The target is a GyrI-like domain-containing protein from Pseudomonadota.

Target sequence: MEVVEQGGMTVAGVLVQAPWQRLWDEVPKAWQQVFQRAPELQALQQGPFMDVSLGLVDSAYLQLVGVRLREGAAVPRGFTAVHIPAQKLLRHRHVGPAAGIADSFGAMYAWARRHGVALGDFKLDFGYLPSGDETEHELLAGLLPEVAWRSAHAG

Starting nanobody, numbered sequentially along its chain: QVQLAESGGGLVQAGGSLRLSCAASGRTSSLYAMGWFRQAPGKERDFVAGIMLSDGSTYYADSVKGRFTITRDNYKNTLYLQMDSLKPEDTAVYYCKGGYYGSGPDPFKTVWGQGTLVTVSS

This is the structural model for those sequences.
Amino acid sequence: MEVVEQGGMTVAGVLVQAPWQRLWDEVPKAWQQVFQRAPELQALQQGPFMDVSLGLVDSAYLQLVGVRLREGAAVPRGFTAVHIPAQKLLRHRHVGPAAGIADSFGAMYAWARRHGVALGDFKLDFGYLPSGDETEHELLAGLLPEVAWRSAHAG
Amino acid sequence: QVQLAESGGGLVQAGGSLRLSCAASGRTSSLYAMGWFRQAPGKERDFVAGIMLSDGSTYYADSVKGRFTITRDNYKNTLYLQMDSLKPEDTAVYYCKGGYYGSGPDPFKTVWGQGTLVTVSS
Repeated sequence: MEVVEQGGMTVAGVLVQAPWQRLWDEVPKAWQQVFQRAPELQALQQGPFMDVSLGLVDSAYLQLVGVRLREGAAVPRGFTAVHIPAQKLLRHRHVGPAAGIADSFGAMYAWARRHGVALGDFKLDFGYLPSGDETEHELLAGLLPEVAWRSAHAG
Repeated sequence: QVQLAESGGGLVQAGGSLRLSCAASGRTSSLYAMGWFRQAPGKERDFVAGIMLSDGSTYYADSVKGRFTITRDNYKNTLYLQMDSLKPEDTAVYYCKGGYYGSGPDPFKTVWGQGTLVTVSS
């Protein structure tokens, strides 16, 4: 567990905007769309596939699944892109299968409470593979007050 | 895999109370969320209440806020729905839903229980 300075990034992928109870069904569909395009994304991506919890907007949760774009890469047709500004994040390396990620996030929030660190709803999760055979993830949670993300232009 | 089993349904008079239970079994450490849905005859399944297992945050449909309370016993892997001030329009089959991490090309999976009938008489 460590607080790090994370540089800004552009994330492109499939955006899910839905009430909390619909994320359960919509996020898997978004991943299917992303993984179907994995060969195209290899030339554009910086690092592994990733998931961004962008928070609550107008009573809907925003979840973006996709890739961090390399500098100068074009946004793939039909993908949504967002810019995440440089900010402080709590970082944790999750070692193991994806089945343990919820426990790892729980440990991050517990650690933050013990150390007087205020976390919000913004989260990053790097390490997904189309095969589902990944052995680790890099998990990050945003400190309060939250730093605003913004839409990036397609194209 | 995760399996879910509901219990606690039955017949109750309007204004009464019931407590539903949902026992989770199998690979329960992979659960990230649990919730209750209900389906009245001829209608779609509607959300009732949910809980995120990472931080314990709870979510309620507007129609049940203030009347229903969702809680979880992590040690027993059991989800509860306390239903108070019941109304005839709460009559439905109540389903437990779990969200869990899977393996393979679909990293997020869901599972439903078999349902438990709640009938609220006037």

All structures and effects on binding described here are computer predictions, not laboratory measurements.

Round 1. Binder Ser29, in CDR1, grazes target Ala99 and Asp103. What happens on changing serine 29 to threonine?

Result: The variant is predicted to bind far worse than the starting design, which remains the running best. It cannot be placed reliably on the target, and the contacts do not explain why one methyl group costs so much.

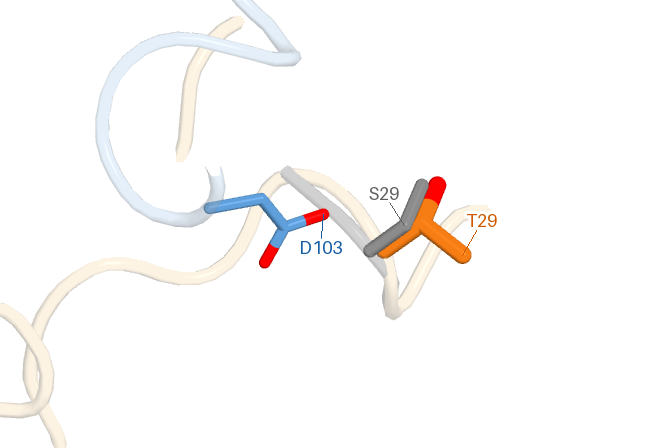
Serine 29 to threonine, overlaid on the earlier pose near target Asp103, with the old side chain gray, the new one orange and the target blue. These views use one predicted model apiece and draw its polar contacts as dashes; some don't hold up in repeat predictions, and the text doesn't count them.

Round 2. In CDR2, binder Ser54 lightly touches target Ala102 and Gly106. How does serine 54 to isoleucine fare?

Result: The modelled interface improves, and this becomes the running best. Ile54 rests against target Ala102 and Phe105, while binder Pro107 gains contact with target Phe35. A larger, nonpolar side chain probably suits this hydrophobic helix face better than a hydroxyl does.

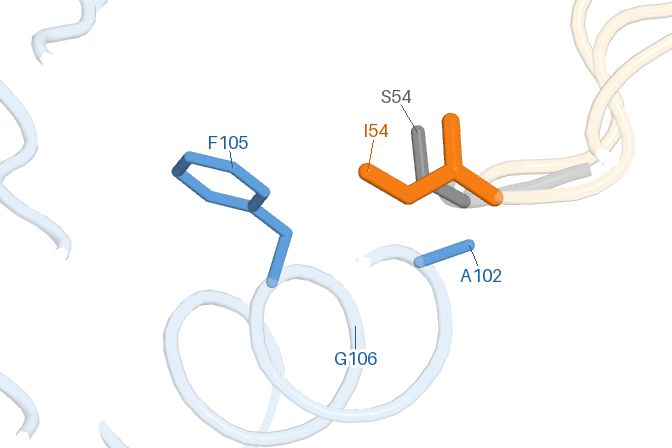
Serine 54 to isoleucine, with target Ala102, Phe105 and Gly106.

Round 3. Binder Tyr101, in CDR3, lies against target Ala98, Ala99, Ile101 and Ala102. What does tyrosine 101 to arginine do?

Result: It is far inferior by the score and is dropped. The binder shifts, and arginine forms a hydrogen bond to the backbone of target Leu129 and a salt bridge with Glu134. Binder Ser30, Ala33 and Pro107 lose packing contacts, which the new interactions apparently cannot make up for.

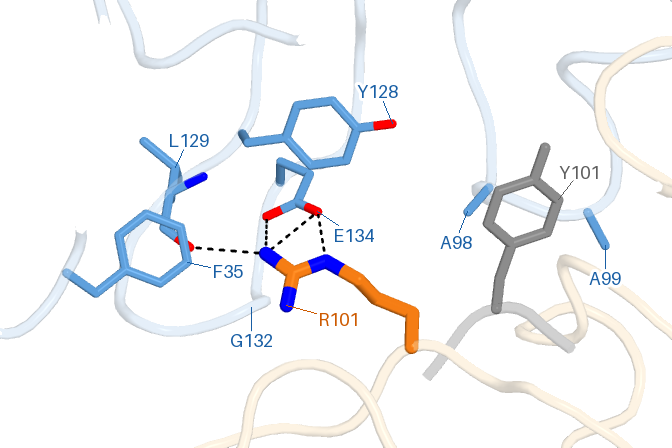
Tyrosine 101 to arginine, with target residues including Ala98, Ala99, Leu129 and Glu134.

Round 4. Binder Gly35, in CDR1, just reaches target Trp24. What follows from glycine 35 to aspartate?

Result: By the model, the variant is much less likely to bind, so glycine stays. No dependable pose emerges. There may be too little room beside the tryptophan for a side chain, especially a charged one.

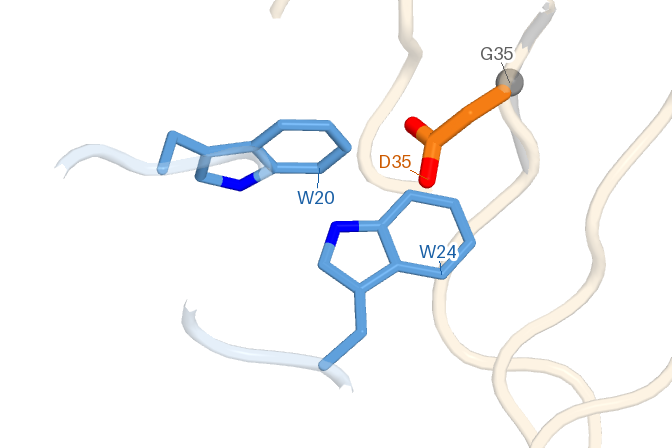
Glycine 35 to aspartate, overlaid on the earlier pose with target Trp20 and Trp24.

Round 5. Binder Ser30, in CDR1, sits against target Ala99. How does serine 30 to arginine compare with the running best?

Result: The modelled interface deteriorates sharply, and serine is kept. In a shifted pose, arginine hydrogen-bonds to the backbone of target Gly132 and pairs with Asp133. Other contacts form, but binder Ala33, Ile54 and Tyr101 part from target Trp20, Phe105 and Ala98, respectively. The disturbed packing probably outweighs the gains.

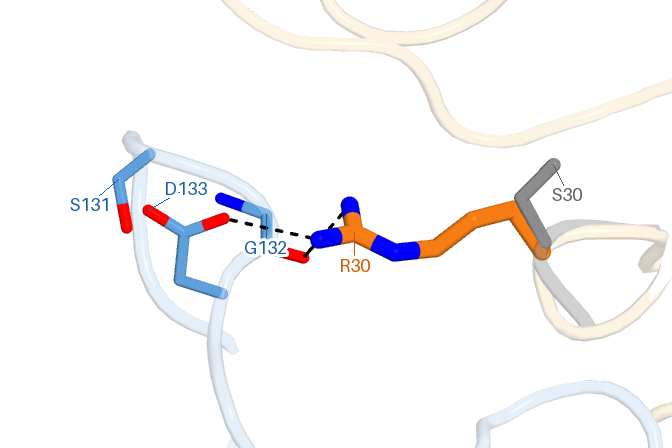
Serine 30 to arginine near target Ser131, Gly132 and Asp133, with the old binder overlaid on the new pose.

Round 6. Binder Ile54 contacts target Ala102 and Phe105. What is the effect of isoleucine 54 to arginine?

Result: The design is predicted to bind much more weakly, so isoleucine remains. The model finds no convincing placement, consistent with a hydrophobic patch that accommodates a long, charged side chain poorly.

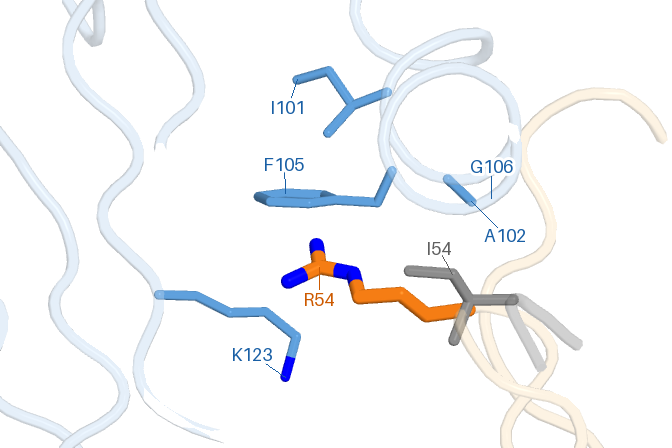
Isoleucine 54 to arginine, overlaid on the earlier pose near target Ala102, Phe105 and Lys123.

Round 7. Binder Met52, in CDR2, leans on target Trp20. What happens with methionine 52 to glutamate?

Result: This variant is superior by the score and becomes the running best, carrying Glu52 and Ile54. Glutamate keeps the Trp20 contact, and binder Asp55 now meets target Tyr109. A small adjustment of the loop may help, though the contacts show no specific role for the new charge.

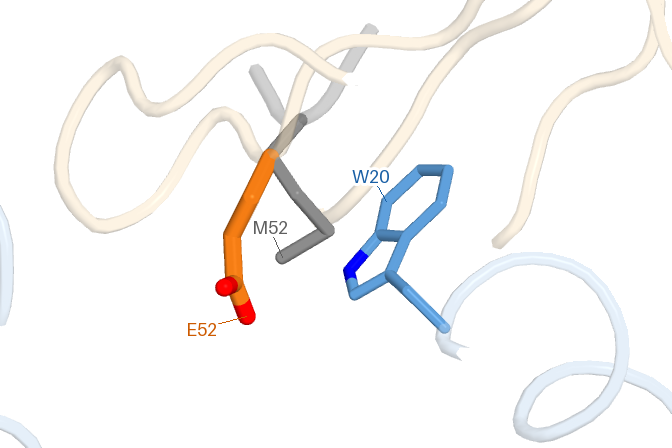
Methionine 52 to glutamate, with target Trp20.

Round 8. With Glu52 in place, binder Tyr101 touches target Ala98, Ile101 and Ala102. How does tyrosine 101 to arginine fare in this setting?

Result: It is predicted to bind worse and is set aside. Arginine contacts target Ala99 and Ile101, forms a salt bridge with Asp125 and hydrogen-bonds to Tyr128. However, binder Glu52, Pro107 and Phe108 lose contacts with aromatic target residues. Again, polar bonds seem a poor exchange for packing.

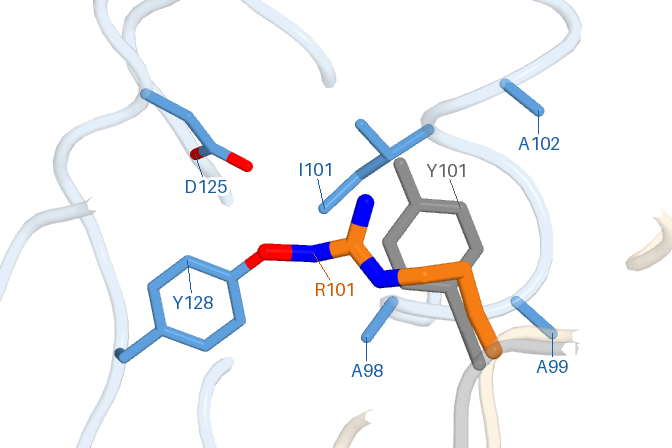
Tyrosine 101 to arginine, with target residues including Ala99, Ile101, Asp125 and Tyr128.

Round 9. Binder Ser30 still rests on target Ala99. What does serine 30 to aspartate do?

Result: The substitution is inferior by the score and is not kept. Aspartate touches the same alanine, so the contacts offer no clear explanation. A charge beside a nonpolar surface may be unfavorable.

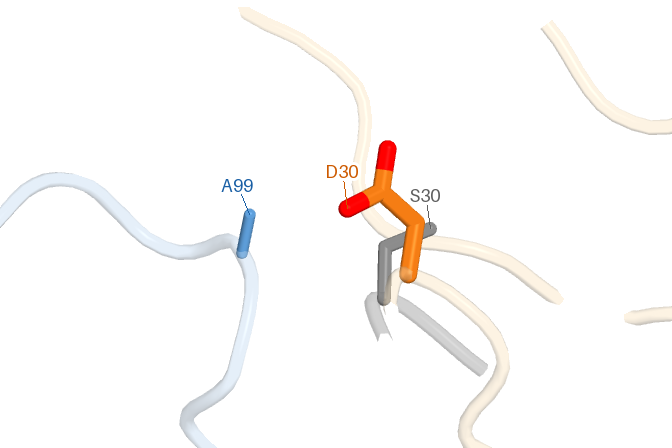
Serine 30 to aspartate, with target Ala99.

Round 10. Binder Phe108, in CDR3, nestles among target Val27, Trp31 and Tyr128. What follows from phenylalanine 108 to tyrosine?

Result: Predicted binding is about the same, and phenylalanine stays. Tyrosine lies against target Val27, Pro28 and Trp31 and hydrogen-bonds to Asp51 and Tyr128. Those bonds may only repay the cost of taking the hydroxyl out of water.

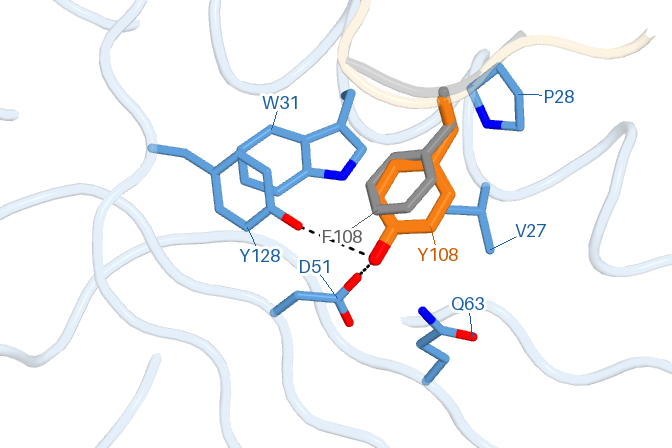
Phenylalanine 108 to tyrosine, with target residues including Val27, Trp31, Asp51 and Tyr128.

Round 11. Binder Tyr32, in CDR1, makes marginal contact with target Trp24 and Ala102. How does tyrosine 32 to tryptophan compare?

Result: The two are roughly level by the score, so the running best stands. The larger ring presses against target Trp20 and Trp24, while target Tyr109 exchanges binder Asp55 for Ile54 as a partner. The added aromatic contact brings no evident benefit.

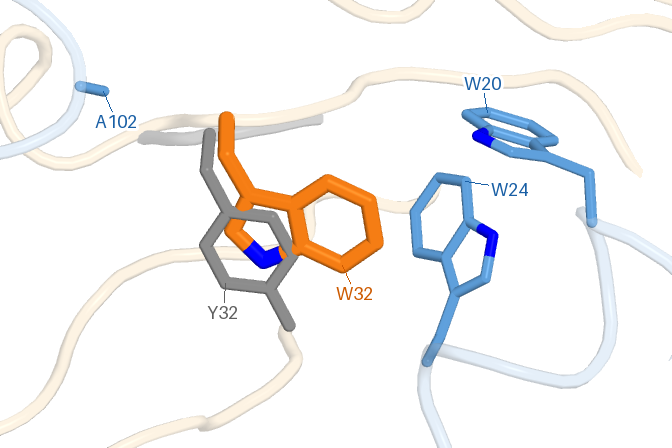
Tyrosine 32 to tryptophan, with target Trp20, Trp24 and Ala102.

Round 12. Binder Tyr101 covers Ala98, Ile101 and Ala102 on a target helix. What is the effect of tyrosine 101 to serine?

Result: Binding becomes far less likely, by the model, and tyrosine is retained. No trustworthy pose is found. Serine keeps a hydroxyl but lacks the ring, suggesting that tyrosine's broad packing surface is what matters.

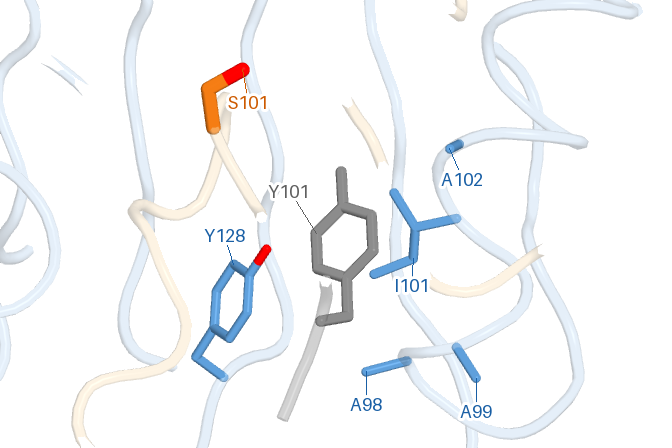
Tyrosine 101 to serine, overlaid on the earlier pose near target Ala98, Ile101 and Ala102.

Round 13. Binder Gly50, in CDR2, brushes target Trp20. What happens on changing glycine 50 to glutamine?

Result: The variant is predicted to bind far worse and is discarded. Its placement is uncertain. Binder Phe47, Glu52 and Tyr59 already gather around that tryptophan, so glutamine may crowd the site.

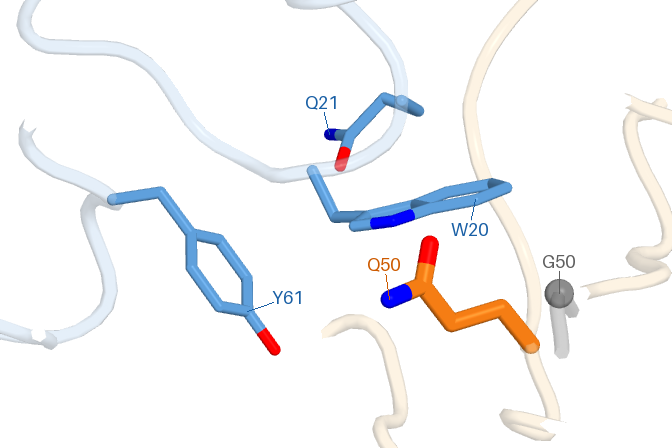
Glycine 50 to glutamine, with target Trp20, Gln21 and Tyr61.

Round 14. The ring of binder Phe108 meets target Val27, Trp31 and Tyr128. How does phenylalanine 108 to leucine fare?

Result: Much weaker binding is predicted, and phenylalanine remains. The model cannot settle on a pose. Since tyrosine is tolerated and leucine is not, this site appears to need a large, flat ring beyond mere hydrophobicity.

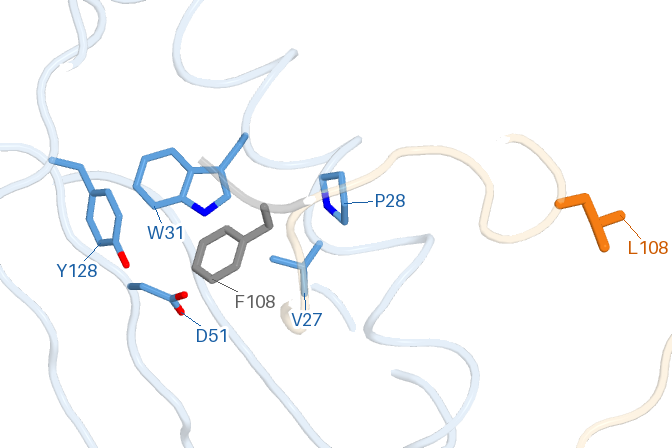
Phenylalanine 108 to leucine, overlaid on the earlier pose near target Val27, Trp31 and Tyr128.

Round 15. Binder Gly98, in CDR3, skims target Trp24. What does glycine 98 to arginine do?

Result: By the score it is far inferior, leaving the running best unchanged. No reliable complex is predicted. As at binder positions 35 and 50, glycine may leave space that a target tryptophan needs.

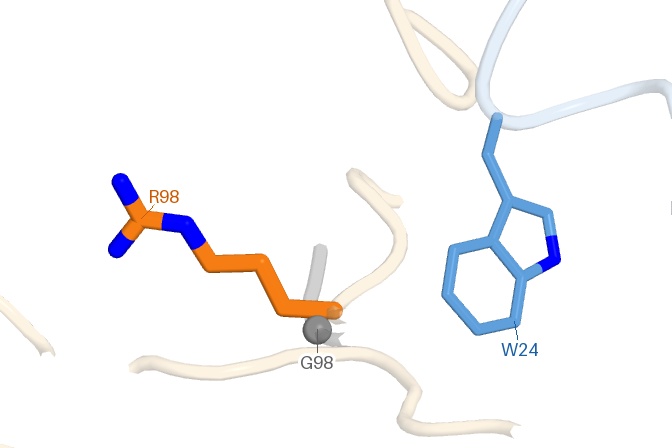
Glycine 98 to arginine, overlaid on the earlier pose with target Trp24.

Round 16. Binder Ser29 has only faint contact with target Ala99 and Asp103. What follows from serine 29 to glutamate?

Result: Predicted binding hardly changes, and serine is kept. Glutamate only grazes Ala99. Size alone therefore cannot explain the threonine outcome; branching close to the backbone might matter, but that is conjecture.

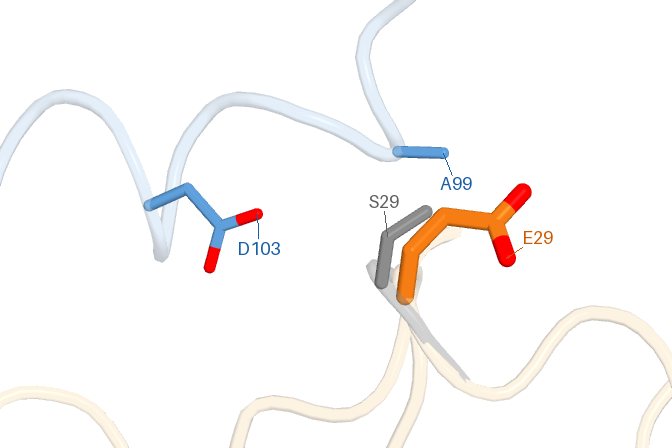
Serine 29 to glutamate, with target Ala99 and Asp103.

Round 17. Binder Gly102, in CDR3, lightly touches target Ala98. What is the effect of glycine 102 to threonine?

Result: The variant is predicted to bind more tightly and becomes the running best. Threonine also just brushes Ala98, while binder Ile54 gains target Tyr109 and binder Tyr101 loses Ala98. These contacts do not clearly explain the gain; replacing a flexible glycine may steady the loop.

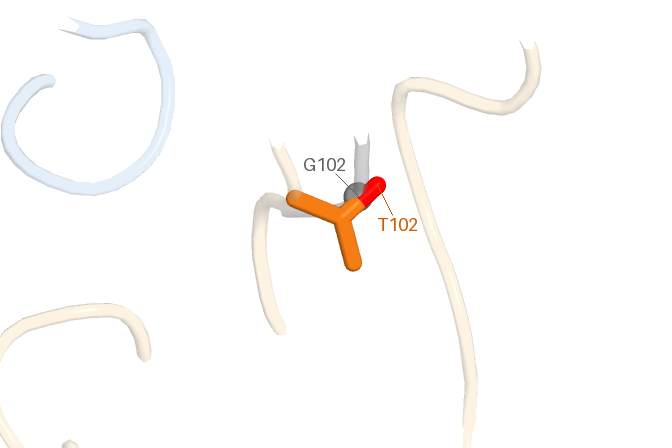
Glycine 102 to threonine, with no target residue near enough to be drawn.

Round 18. Binder Tyr101 now lies against target Ala99, Ile101 and Ala102. How does tyrosine 101 to asparagine compare?

Result: The model makes this variant much less likely to bind, and tyrosine stays. No credible pose emerges. A short polar amide probably cannot cover the nonpolar helix face as the ring does.

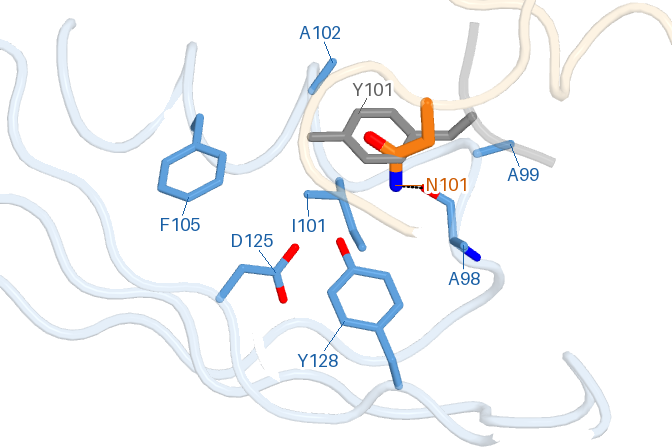
Tyrosine 101 to asparagine, overlaid on the earlier pose near target Ala99, Ile101 and Ala102.

The best design overall comes from round 17 and combines methionine 52 to glutamate, serine 54 to isoleucine and glycine 102 to threonine. It is predicted to bind far better than the starting nanobody, and its interface is modelled with confidence.

Final sequence: QVQLAESGGGLVQAGGSLRLSCAASGRTSSLYAMGWFRQAPGKERDFVAGIELIDGSTYYADSVKGRFTITRDNYKNTLYLQMDSLKPEDTAVYYCKGGYYTSGPDPFKTVWGQGTLVTVSS

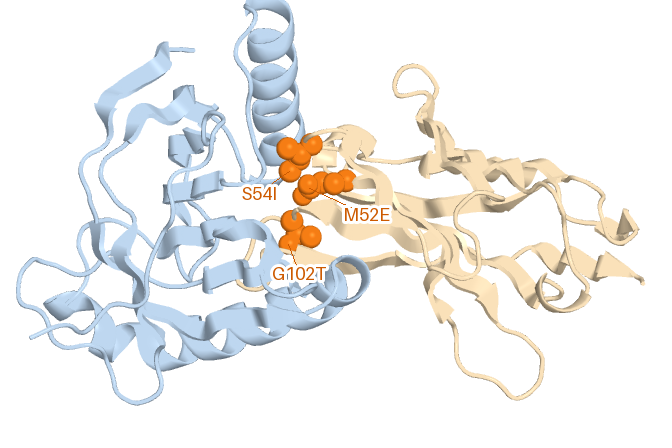
The final complex, with the target pale blue, the binder pale orange and the side chains that differ from the start as orange spheres.

The predictions favor a binder that covers this target's aromatic and nonpolar surfaces. Binder position 108 calls for an aromatic ring, phenylalanine or tyrosine, beside target Val27, Trp31 and Tyr128, with binder Pro107 packing alongside. At binder position 101, tyrosine outperforms arginine, serine and asparagine against target Ala99, Ile101 and Ala102. Position 54 does best with nonpolar isoleucine, which meets target Phe105 and Tyr109 farther along that helix. Binder Glu52 and Thr102 are also favored, for less certain reasons.

Target Trp20 and Trp24 are surrounded by binder Ala33, Phe47, Glu52, Tyr59, Lys97 and Thr110, and Lys97 adds a salt bridge to target Asp25. Of these binder positions, only 52 is tested. Nearby, the predictions favor keeping binder glycines 35, 50 and 98, at least over the larger polar or charged replacements tried.

They disfavor threonine at binder position 29, a charge of either sign at 30, arginine at 54 and loss of the ring at 101 or 108. New salt bridges and hydrogen bonds are best avoided where they come at the expense of existing packing.